Interviewer: What is the target, and where does the binder sit on it?

Designer: The target is the PPM-type phosphatase domain of probable protein phosphatase 2C 27 from Arabidopsis thaliana. The site consists mostly of loops and mixes polar and nonpolar side chains. A 77-residue minibinder lies against it, mainly through its first and second helices. The structures and binding outcomes are all predictions, with no affinity measurements behind them.

Interviewer: The target sequence is: RSGSCAEQGAKQFMEDEHICIDDLVNHLGAAIQCSSLGAFYGVFDGHGGTDAAHFVRKNILRFIVEDSSFPLCVKKAIKSAFLKADYEFADDSSLDISSGTTALTAFIFGRRLIIANAGDCRAVLGRRGRAIELSKDHKPNCTAEKVRIEKLGGVVYDGYLNGQLSVARAIGDWHMKGPKGSACPLSPEPELQETDLSEDDEFLIMGCDGLWDVMSSQCAVTIARKELMIHNDPERCSRELVREALKRNTCDNLTVIVVCF

The starting binder sequence is: SDAGLTPEQRVARRAIATHIQMVPHQLEVMARLTDRTRLNAVRRLLVRQRKIARVLPGHREFQEVIRLYEDIERRLQ

The predicted pose of the binder on its target:
């Protein structure tokens, strides 16, 4: 079960999107015959308009389950879905293809938790009171991303990709990308991390950079653990994390999902 | 040349070169947008362009790019 809280915060526009599906079997219906289906969650931190985040939120789960690798190789299906989302977004003449979004997804398939991340949102697992980061933020000045960007002819300036974009990976932003199939410093490709859930795993926190810019992973886990011990309510927990981030003067949209195991 | 440039200015010059190279593609993408969306996209690009330009104010080709995008902004307002 899960809960979420989203706030515009200090920004003039709300460009974050999210999705919470606690029961994929019920959501997808009989057309998808896979007994291992569990849950799906996503955080999409949009920029330059709302179209990319909305498009990805609306379509990403369908792209995963319709992929030819699903359900036999779920990780491959997820990776292909991120790439498909980027390409299909570019083809939609009704959309502002100069908008972009990060994408952080959590797919529960049996006892497997699969995190896929393109961007600077973050997923953090609470395990016996400790924070376990299940994704790496894709910021241009991060060493691995900077090396990747520079190998492809990109430049990291002032923490920005080519001096223009504050994330190293995103779906959309086609004004920053070359023709389809070309190698591009701004990548839609997710990094995936899989873990097997155990009884020691208490909850998952997914959030955009509005949360993580003002709060460490361990701080968020400590707050969430306390809230869940007192109230056992993931939605209330997500609201408390948002409230704390606002108190710490975050300047960004806020989206937080809390998933209890 | 790099003569007389700080490390920050050297990186900014490379970022400017990358941006200039992308201008034809950015214009092509923006031509597909509605007038209102194109105005918003141009304004976002100008914010970053102007910040970088202050580090290298003598970069004539980049000043021409900024003037091009300012003309687009003016026509759409």
């Amino acid at each position: 079960r899960s809960g979420s809280c989203a706030e515009q915060g200090a920004k003039q526009f709300m460009e974050d999107e999210h999705i919470c599906i606690d029961d994929l079997v019920n959501h997808l219906g009989a057309a998808i015959q896979c007994s291992s289906l569990g849950a799906f969650y996503g955080v999409f931190d949009g920029h330059g308009g709302t179209d990319a985040a909305h498009f990805v939120r609306k379509n990403i789960l369908r792209f995963i389950v319709e992929d030819s690798s699903f359900p036999l190789c779920v990780k491959k299906a997820i990776k292909s879905a991120f790439l498909k989302a980027d390409y299909e977004f570019a083809d939609d003449s009704s959309l502002d293809i100069s908008s972009g979004t990060t994408a952080l997804t959590a797919f529960i398939f049996g006892r497997r938790l699969i995190i896929a991340n393109a961007g600077d949102c973050r997923a953090v697992l609470g395990r016996r009171g400790r924070a376990i980061e299940l994704s790496k933020d894709h910021k241009p000045n991060c060493t691995a991303e900077k090396v990747r960007i520079e190998k492809l002819g990109g430049v990291v300036y002032d923490g920005y990709l080519n001096g223009q974009l504050s994330v190293a990976r995103a779906i959309g932003d086609w004004h920053m990308k070359g023709p389809k199939g070309s190698a591009c410093p701004l990548s839609p490709e997710p990094e995936l991390q899989e873990t097997d859930l155990s009884e020691d795993d208490e909850f998952l926190i997914m959030g955009c950079d509005g949360l993580w810019d003002v709060m460490s992973s361990q701080c968020a886990v400590t707050i969430a653990r306390k809230e869940l011990m007192i109230h056992n309510d993931p939605e209330r927990c997500s609201r408390e994390l948002v409230r704390e981030a606002l108190k710490r003067n975050t300047c960004d949209n806020l989206t937080v999902i809390v998933v209890c195991f | 040349s790099d003569a007389g440039l700080t490390p920050e200015q050297r990186v900014a010059r490379r970022a400017i070169a990358t941006h200039i190279q992308m201008v034809p593609h950015q214009l092509e993408v923006m031509a597909r947008l509605t007038d209102r969306t194109r105005l918003n996209a141009v304004r976002r690009l100008l914010v970053r362009q102007r910040k970088i330009a202050r580090v290298l104010p003598g970069h004539r080709e980049f000043q021409e790019v900024i003037r091009l995008y300012e003309d687009i902004e003016r026509r759409l307002q």

Each trial makes a swap in the binder and compares it with the baseline, the best design so far. Is V29S bad news for predicted binding?

Designer: Yes, very bad news. Binder V29, in the first helix, rests against target I97 and H175. With serine there, the binder cannot be placed with confidence. The small polar side chain probably fails to cover the surface that valine covers.

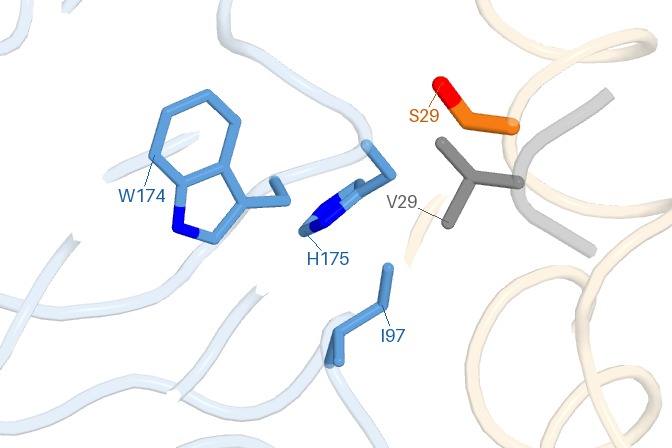
V29S with target I97, W174 and H175, showing the old side chain in gray, the new one in orange and target residues in blue. Dashes in these pictures mark polar contacts in a single prediction; the text follows the consensus of the predictions, so the two can differ.

Interviewer: Is A15L expected to increase affinity?

Designer: No, a large decrease is expected. Binder A15, in the first helix, just grazes target V155, Y157, N162 and G163. The leucine variant has no reliable bound arrangement, which suggests there is little room for a larger side chain.

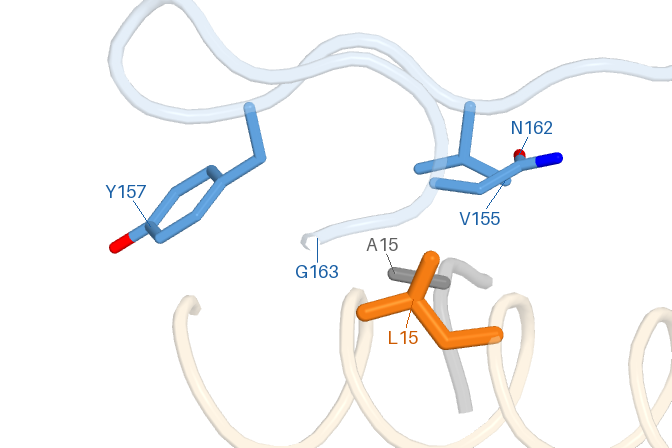
A15L with target V155, Y157, N162 and G163.

Interviewer: How would you describe the impact of R14I on binding?

Designer: Strongly negative, by prediction. Binder R14, in the first helix, lies against target V155, and with isoleucine the binder's placement becomes uncertain. Isoleucine branches close to the backbone and may fit less easily than arginine's flexible chain.

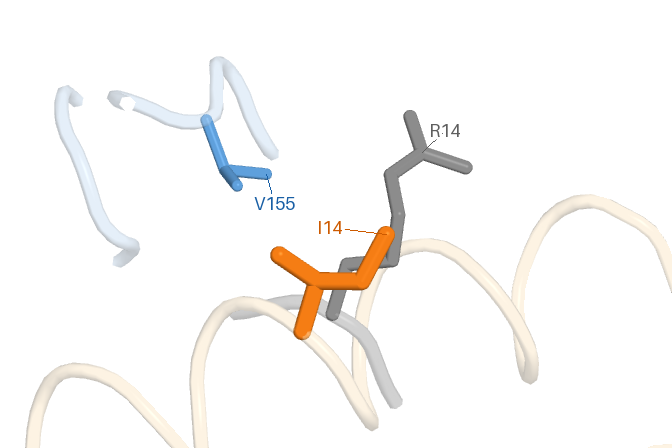
R14I beside target V155.

Interviewer: Is L45P an improvement over the baseline?

Designer: No, it is predicted to be on par, so leucine stays. Binder L45, in the second helix, only brushes target Q164 and H175. Proline keeps the faint Q164 contact, and binder R44 gains a hydrogen bond to the backbone of target S98. Proline usually strains a helix, and these contacts do not explain why it is tolerated.

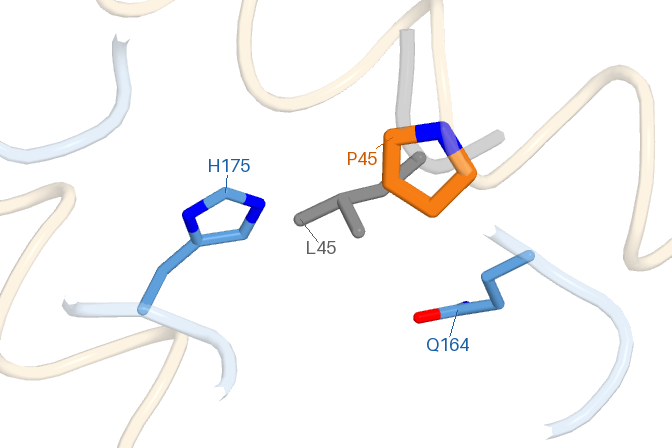
L45P with target Q164 and H175.

Interviewer: What is the expected outcome of V29M relative to the baseline?

Designer: Binding is expected to be impaired. Binder V29 fits against target I97 and H175, whereas methionine leaves no trustworthy picture of the complex. Since serine also fares badly, I infer that the position needs a compact shape as well as nonpolar character.

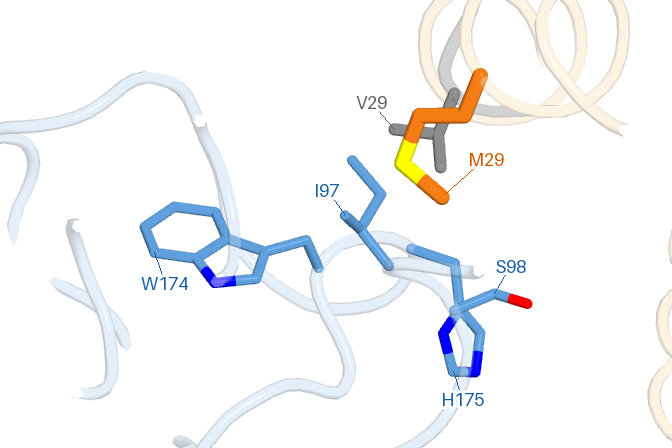
V29M with target I97, S98, W174 and H175.

Interviewer: Is T37S bad news for binding?

Designer: No, the prediction is very good news, and this becomes the baseline. Binder T37, in the second helix, touches target D96. Serine keeps that contact and adds a hydrogen bond to it, perhaps because losing the methyl group lets the hydroxyl turn toward the carboxylate.

Elsewhere, binder H19 settles against target Q164. Binder N40 gains a hydrogen bond to the backbone of target G48, while binder R44 trades its bond to that backbone for one to the backbone of target S98. The benefit may reflect this wider rearrangement.

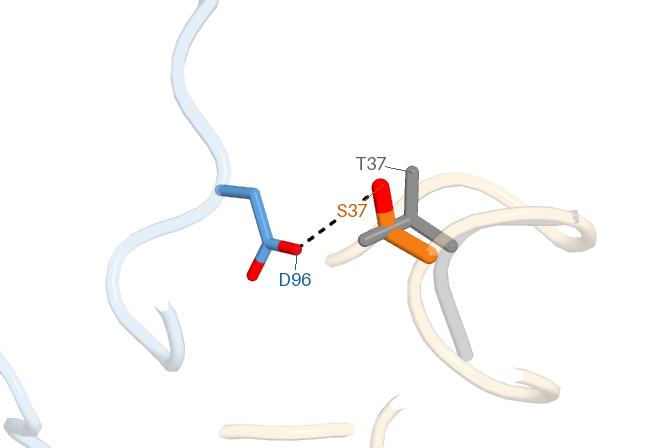
T37S beside target D96.

Interviewer: Is H19Y expected to raise affinity?

Designer: No, a decrease is expected. Binder H19, in the first helix, hydrogen-bonds to target Q164 and the backbone of target N162. Tyrosine still leans on Q164 but makes neither bond, probably because its hydroxyl reaches too far. Binder Q26 and R44 gain bonds to the target backbone, but binder N40 loses its own, and binder H25 slips off target H175.

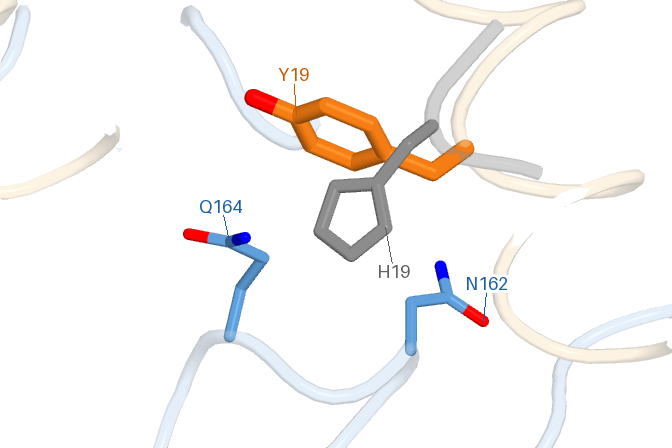
H19Y with target N162 and Q164.

Interviewer: What impact does L33M have on binding?

Designer: A strongly negative one is predicted. Binder L33, in the loop between the helices, sits against target D96, while methionine meets target S98 instead. The hydrogen bond to the backbone of target G48 also passes from binder N40 back to R44. The longer side chain may disturb the seating that came with S37.

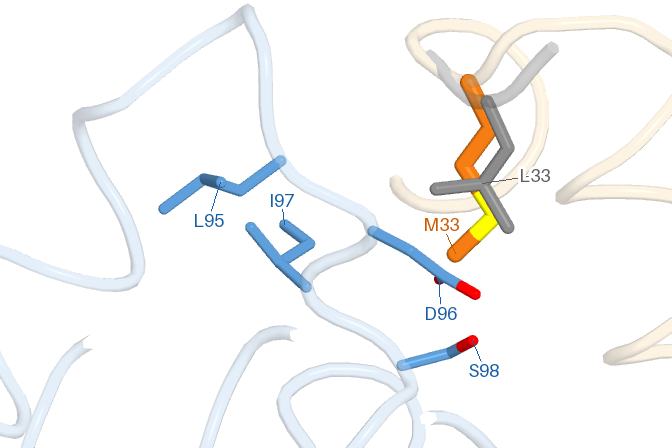
L33M with target L95, D96, I97 and S98.

Interviewer: Does T18I improve on the baseline?

Designer: Yes, it is a predicted improvement, and it is carried forward with T37S. Binder T18, in the first helix, contacts target N162. Isoleucine keeps that contact and also reaches target G154 and V155. It shares threonine's branching but offers more nonpolar surface, which plausibly covers this part of the target better.

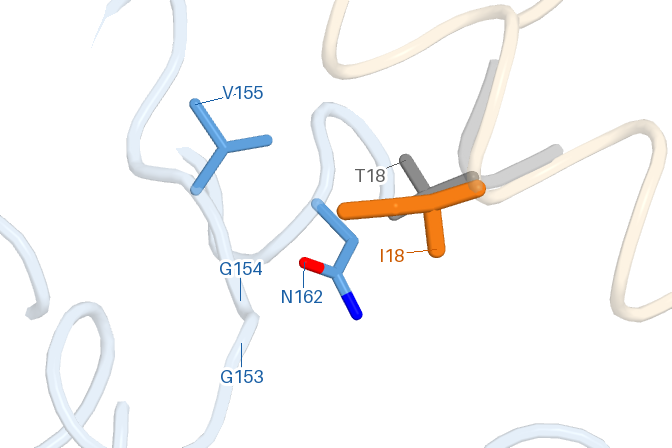
T18I with target G153, G154, V155 and N162.

Interviewer: Give me the expected binding outcome of L33W against that baseline.

Designer: Severely impaired, by prediction. Binder residue 33 leaves target D96 and spreads across target I97, S98, W174 and H175. Binder N40 and R48 gain contacts too, but binder H25 and Q26 lose their packing against target H175, and H25 loses its bond to the backbone of target W174. The large ring seems to claim space at its neighbours' expense.

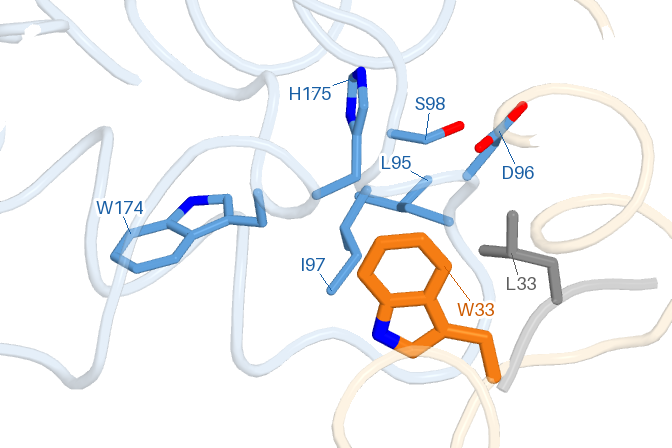
L33W with target L95, D96, I97, S98, W174 and H175.

Interviewer: Does M22K spell bad news for binding?

Designer: Yes, a large loss is predicted. Binder M22, in the first helix, nestles against target M176, whereas lysine only skims target M176, K177 and G178. A charged tip is probably a poor partner for that nonpolar side chain. Farther away, binder S37 loses its hold on target D96, and binder N40 its bond to target G48.

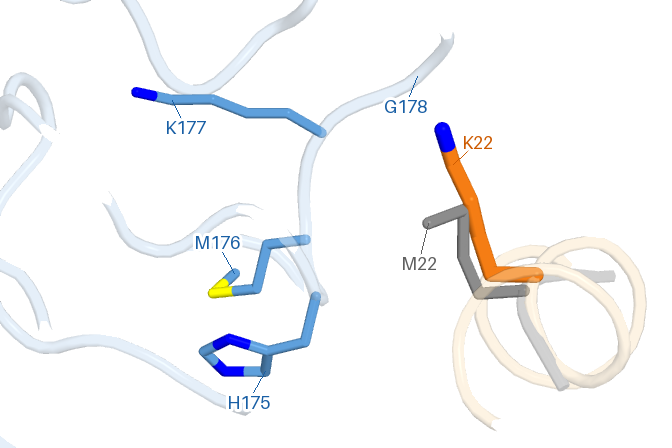
M22K with target H175, M176, K177 and G178.

Interviewer: With I18 and S37 in the binder, is A15L expected to increase affinity?

Designer: No, a large decrease is again expected. Leucine turns alanine's light contacts into firm packing against target V155 and N162, and binder R48 gains packing against target G163. However, R48 loses its salt bridge to target D158, binder A12 leaves target Y157, and binder L45 leaves target H175. The added bulk appears to wedge the surfaces apart.

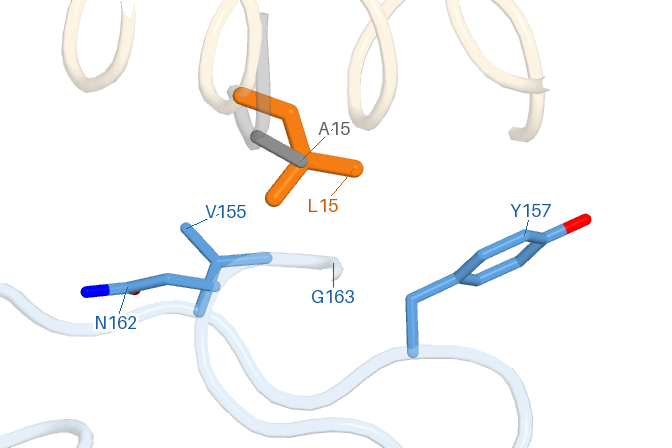
A15L in the T18I+T37S binder, with target V155, Y157, N162 and G163.

Interviewer: How would you describe the effect of R14K?

Designer: Negligible, according to the prediction, so arginine stays. Lysine lies against target V155 just as binder R14 does. Both are long, flexible and positively charged, which probably makes them interchangeable here.

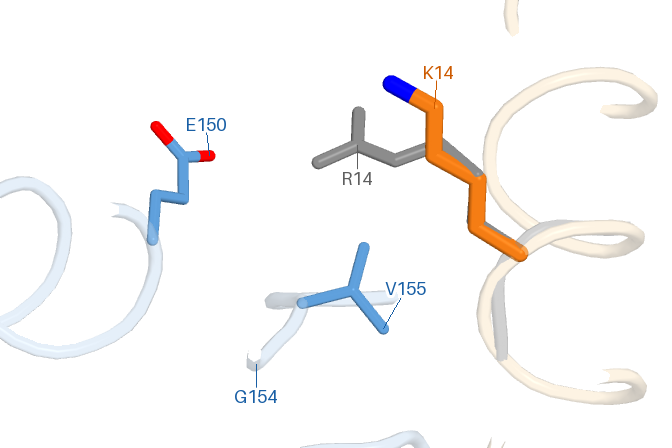
R14K with target E150, G154 and V155.

Interviewer: Is R14M an improvement over the baseline?

Designer: No, its computed binding is on par, and the baseline stands. Methionine also preserves the contact with target V155, so the charge looks dispensable. An unbranched stem may be what matters, although isoleucine's poor result comes from an earlier baseline.

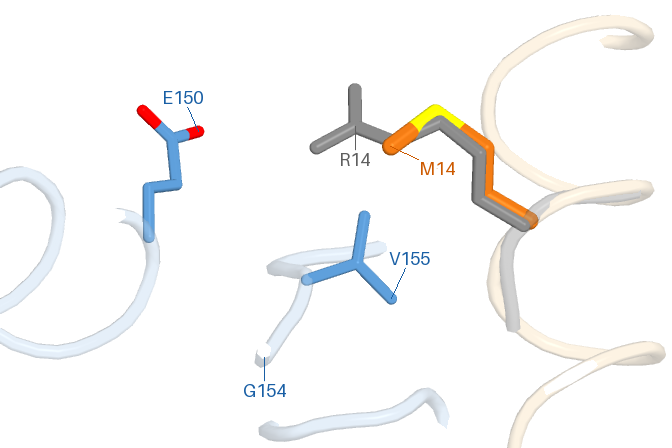
R14M with target E150, G154 and V155.

Interviewer: What binding outcome is expected for E8V?

Designer: It is expected to be comparable to the baseline, and the swap is not kept. Binder E8, early in the first helix, rests on target Y157 and hydrogen-bonds to it, while valine hardly reaches it. That bond may add little because water can replace it at the edge of the interface.

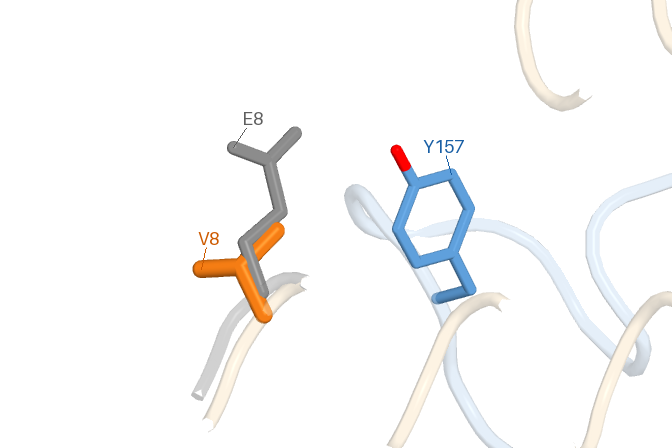
E8V beside target Y157.

Interviewer: Is H19Q bad news for binding?

Designer: No, it is predicted to be good news, and it joins the baseline. Glutamine keeps histidine's hydrogen bonds to target Q164 and the N162 backbone, along with the packing against Q164. The gains lie elsewhere: binder Q26 bonds to the backbone of target H175, and the backbone of binder L45 bonds to target Q164. A flexible amide may preserve the bonds that tyrosine loses while letting both helices settle.

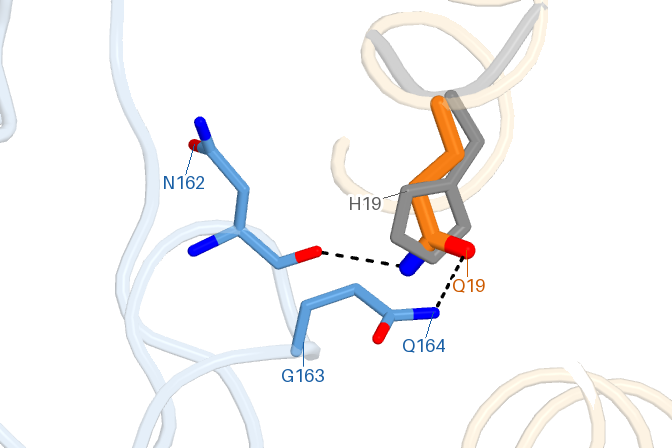
H19Q with target N162, G163 and Q164.

Interviewer: Which design is best overall?

Designer: T18I+H19Q+T37S, which is predicted to bind far better than the start and has a confidently modelled interface. Its sequence is: SDAGLTPEQRVARRAIAIQIQMVPHQLEVMARLTDRSRLNAVRRLLVRQRKIARVLPGHREFQEVIRLYEDIERRLQ

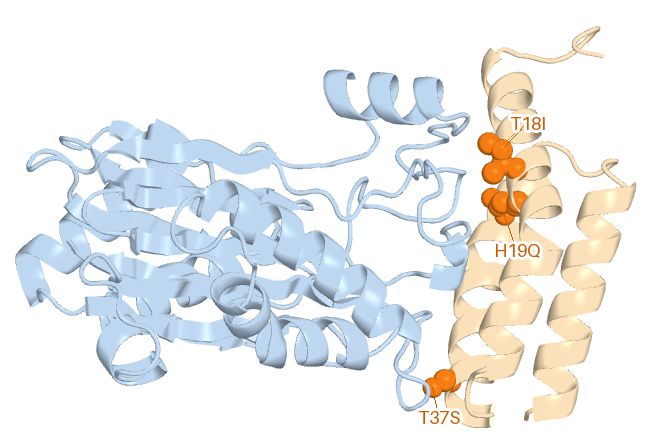
The final complex, with the target pale blue, the binder pale orange and the side chains of T18I+H19Q+T37S as orange spheres.

Interviewer: What does this target want from a binder?

Designer: The predictions favor nonpolar side chains of carefully matched size. Binder I18 covers target G154, V155 and N162, binder M22 meets target M176, compact binder V29 fits target I97 and H175, and binder L33 rests on target D96. Binder position 15 does better staying small.

They also favor well-placed polar groups: glutamine at binder 19 for target N162 and Q164, and serine at binder 37 for target D96. Binder R44 and R48 form salt bridges with target D173 and D158 respectively, though no swap tests them. Binder positions 8 and 45 look more forgiving, and 14 accepts long, flexible chains with or without charge.

In the binder, the predictions argue against bulk at 15, isoleucine at 14, tyrosine at 19, lysine at 22, a small polar or longer side chain at 29, and a longer or larger one at 33. Extra contact at one position seems to help only when the surrounding contacts survive.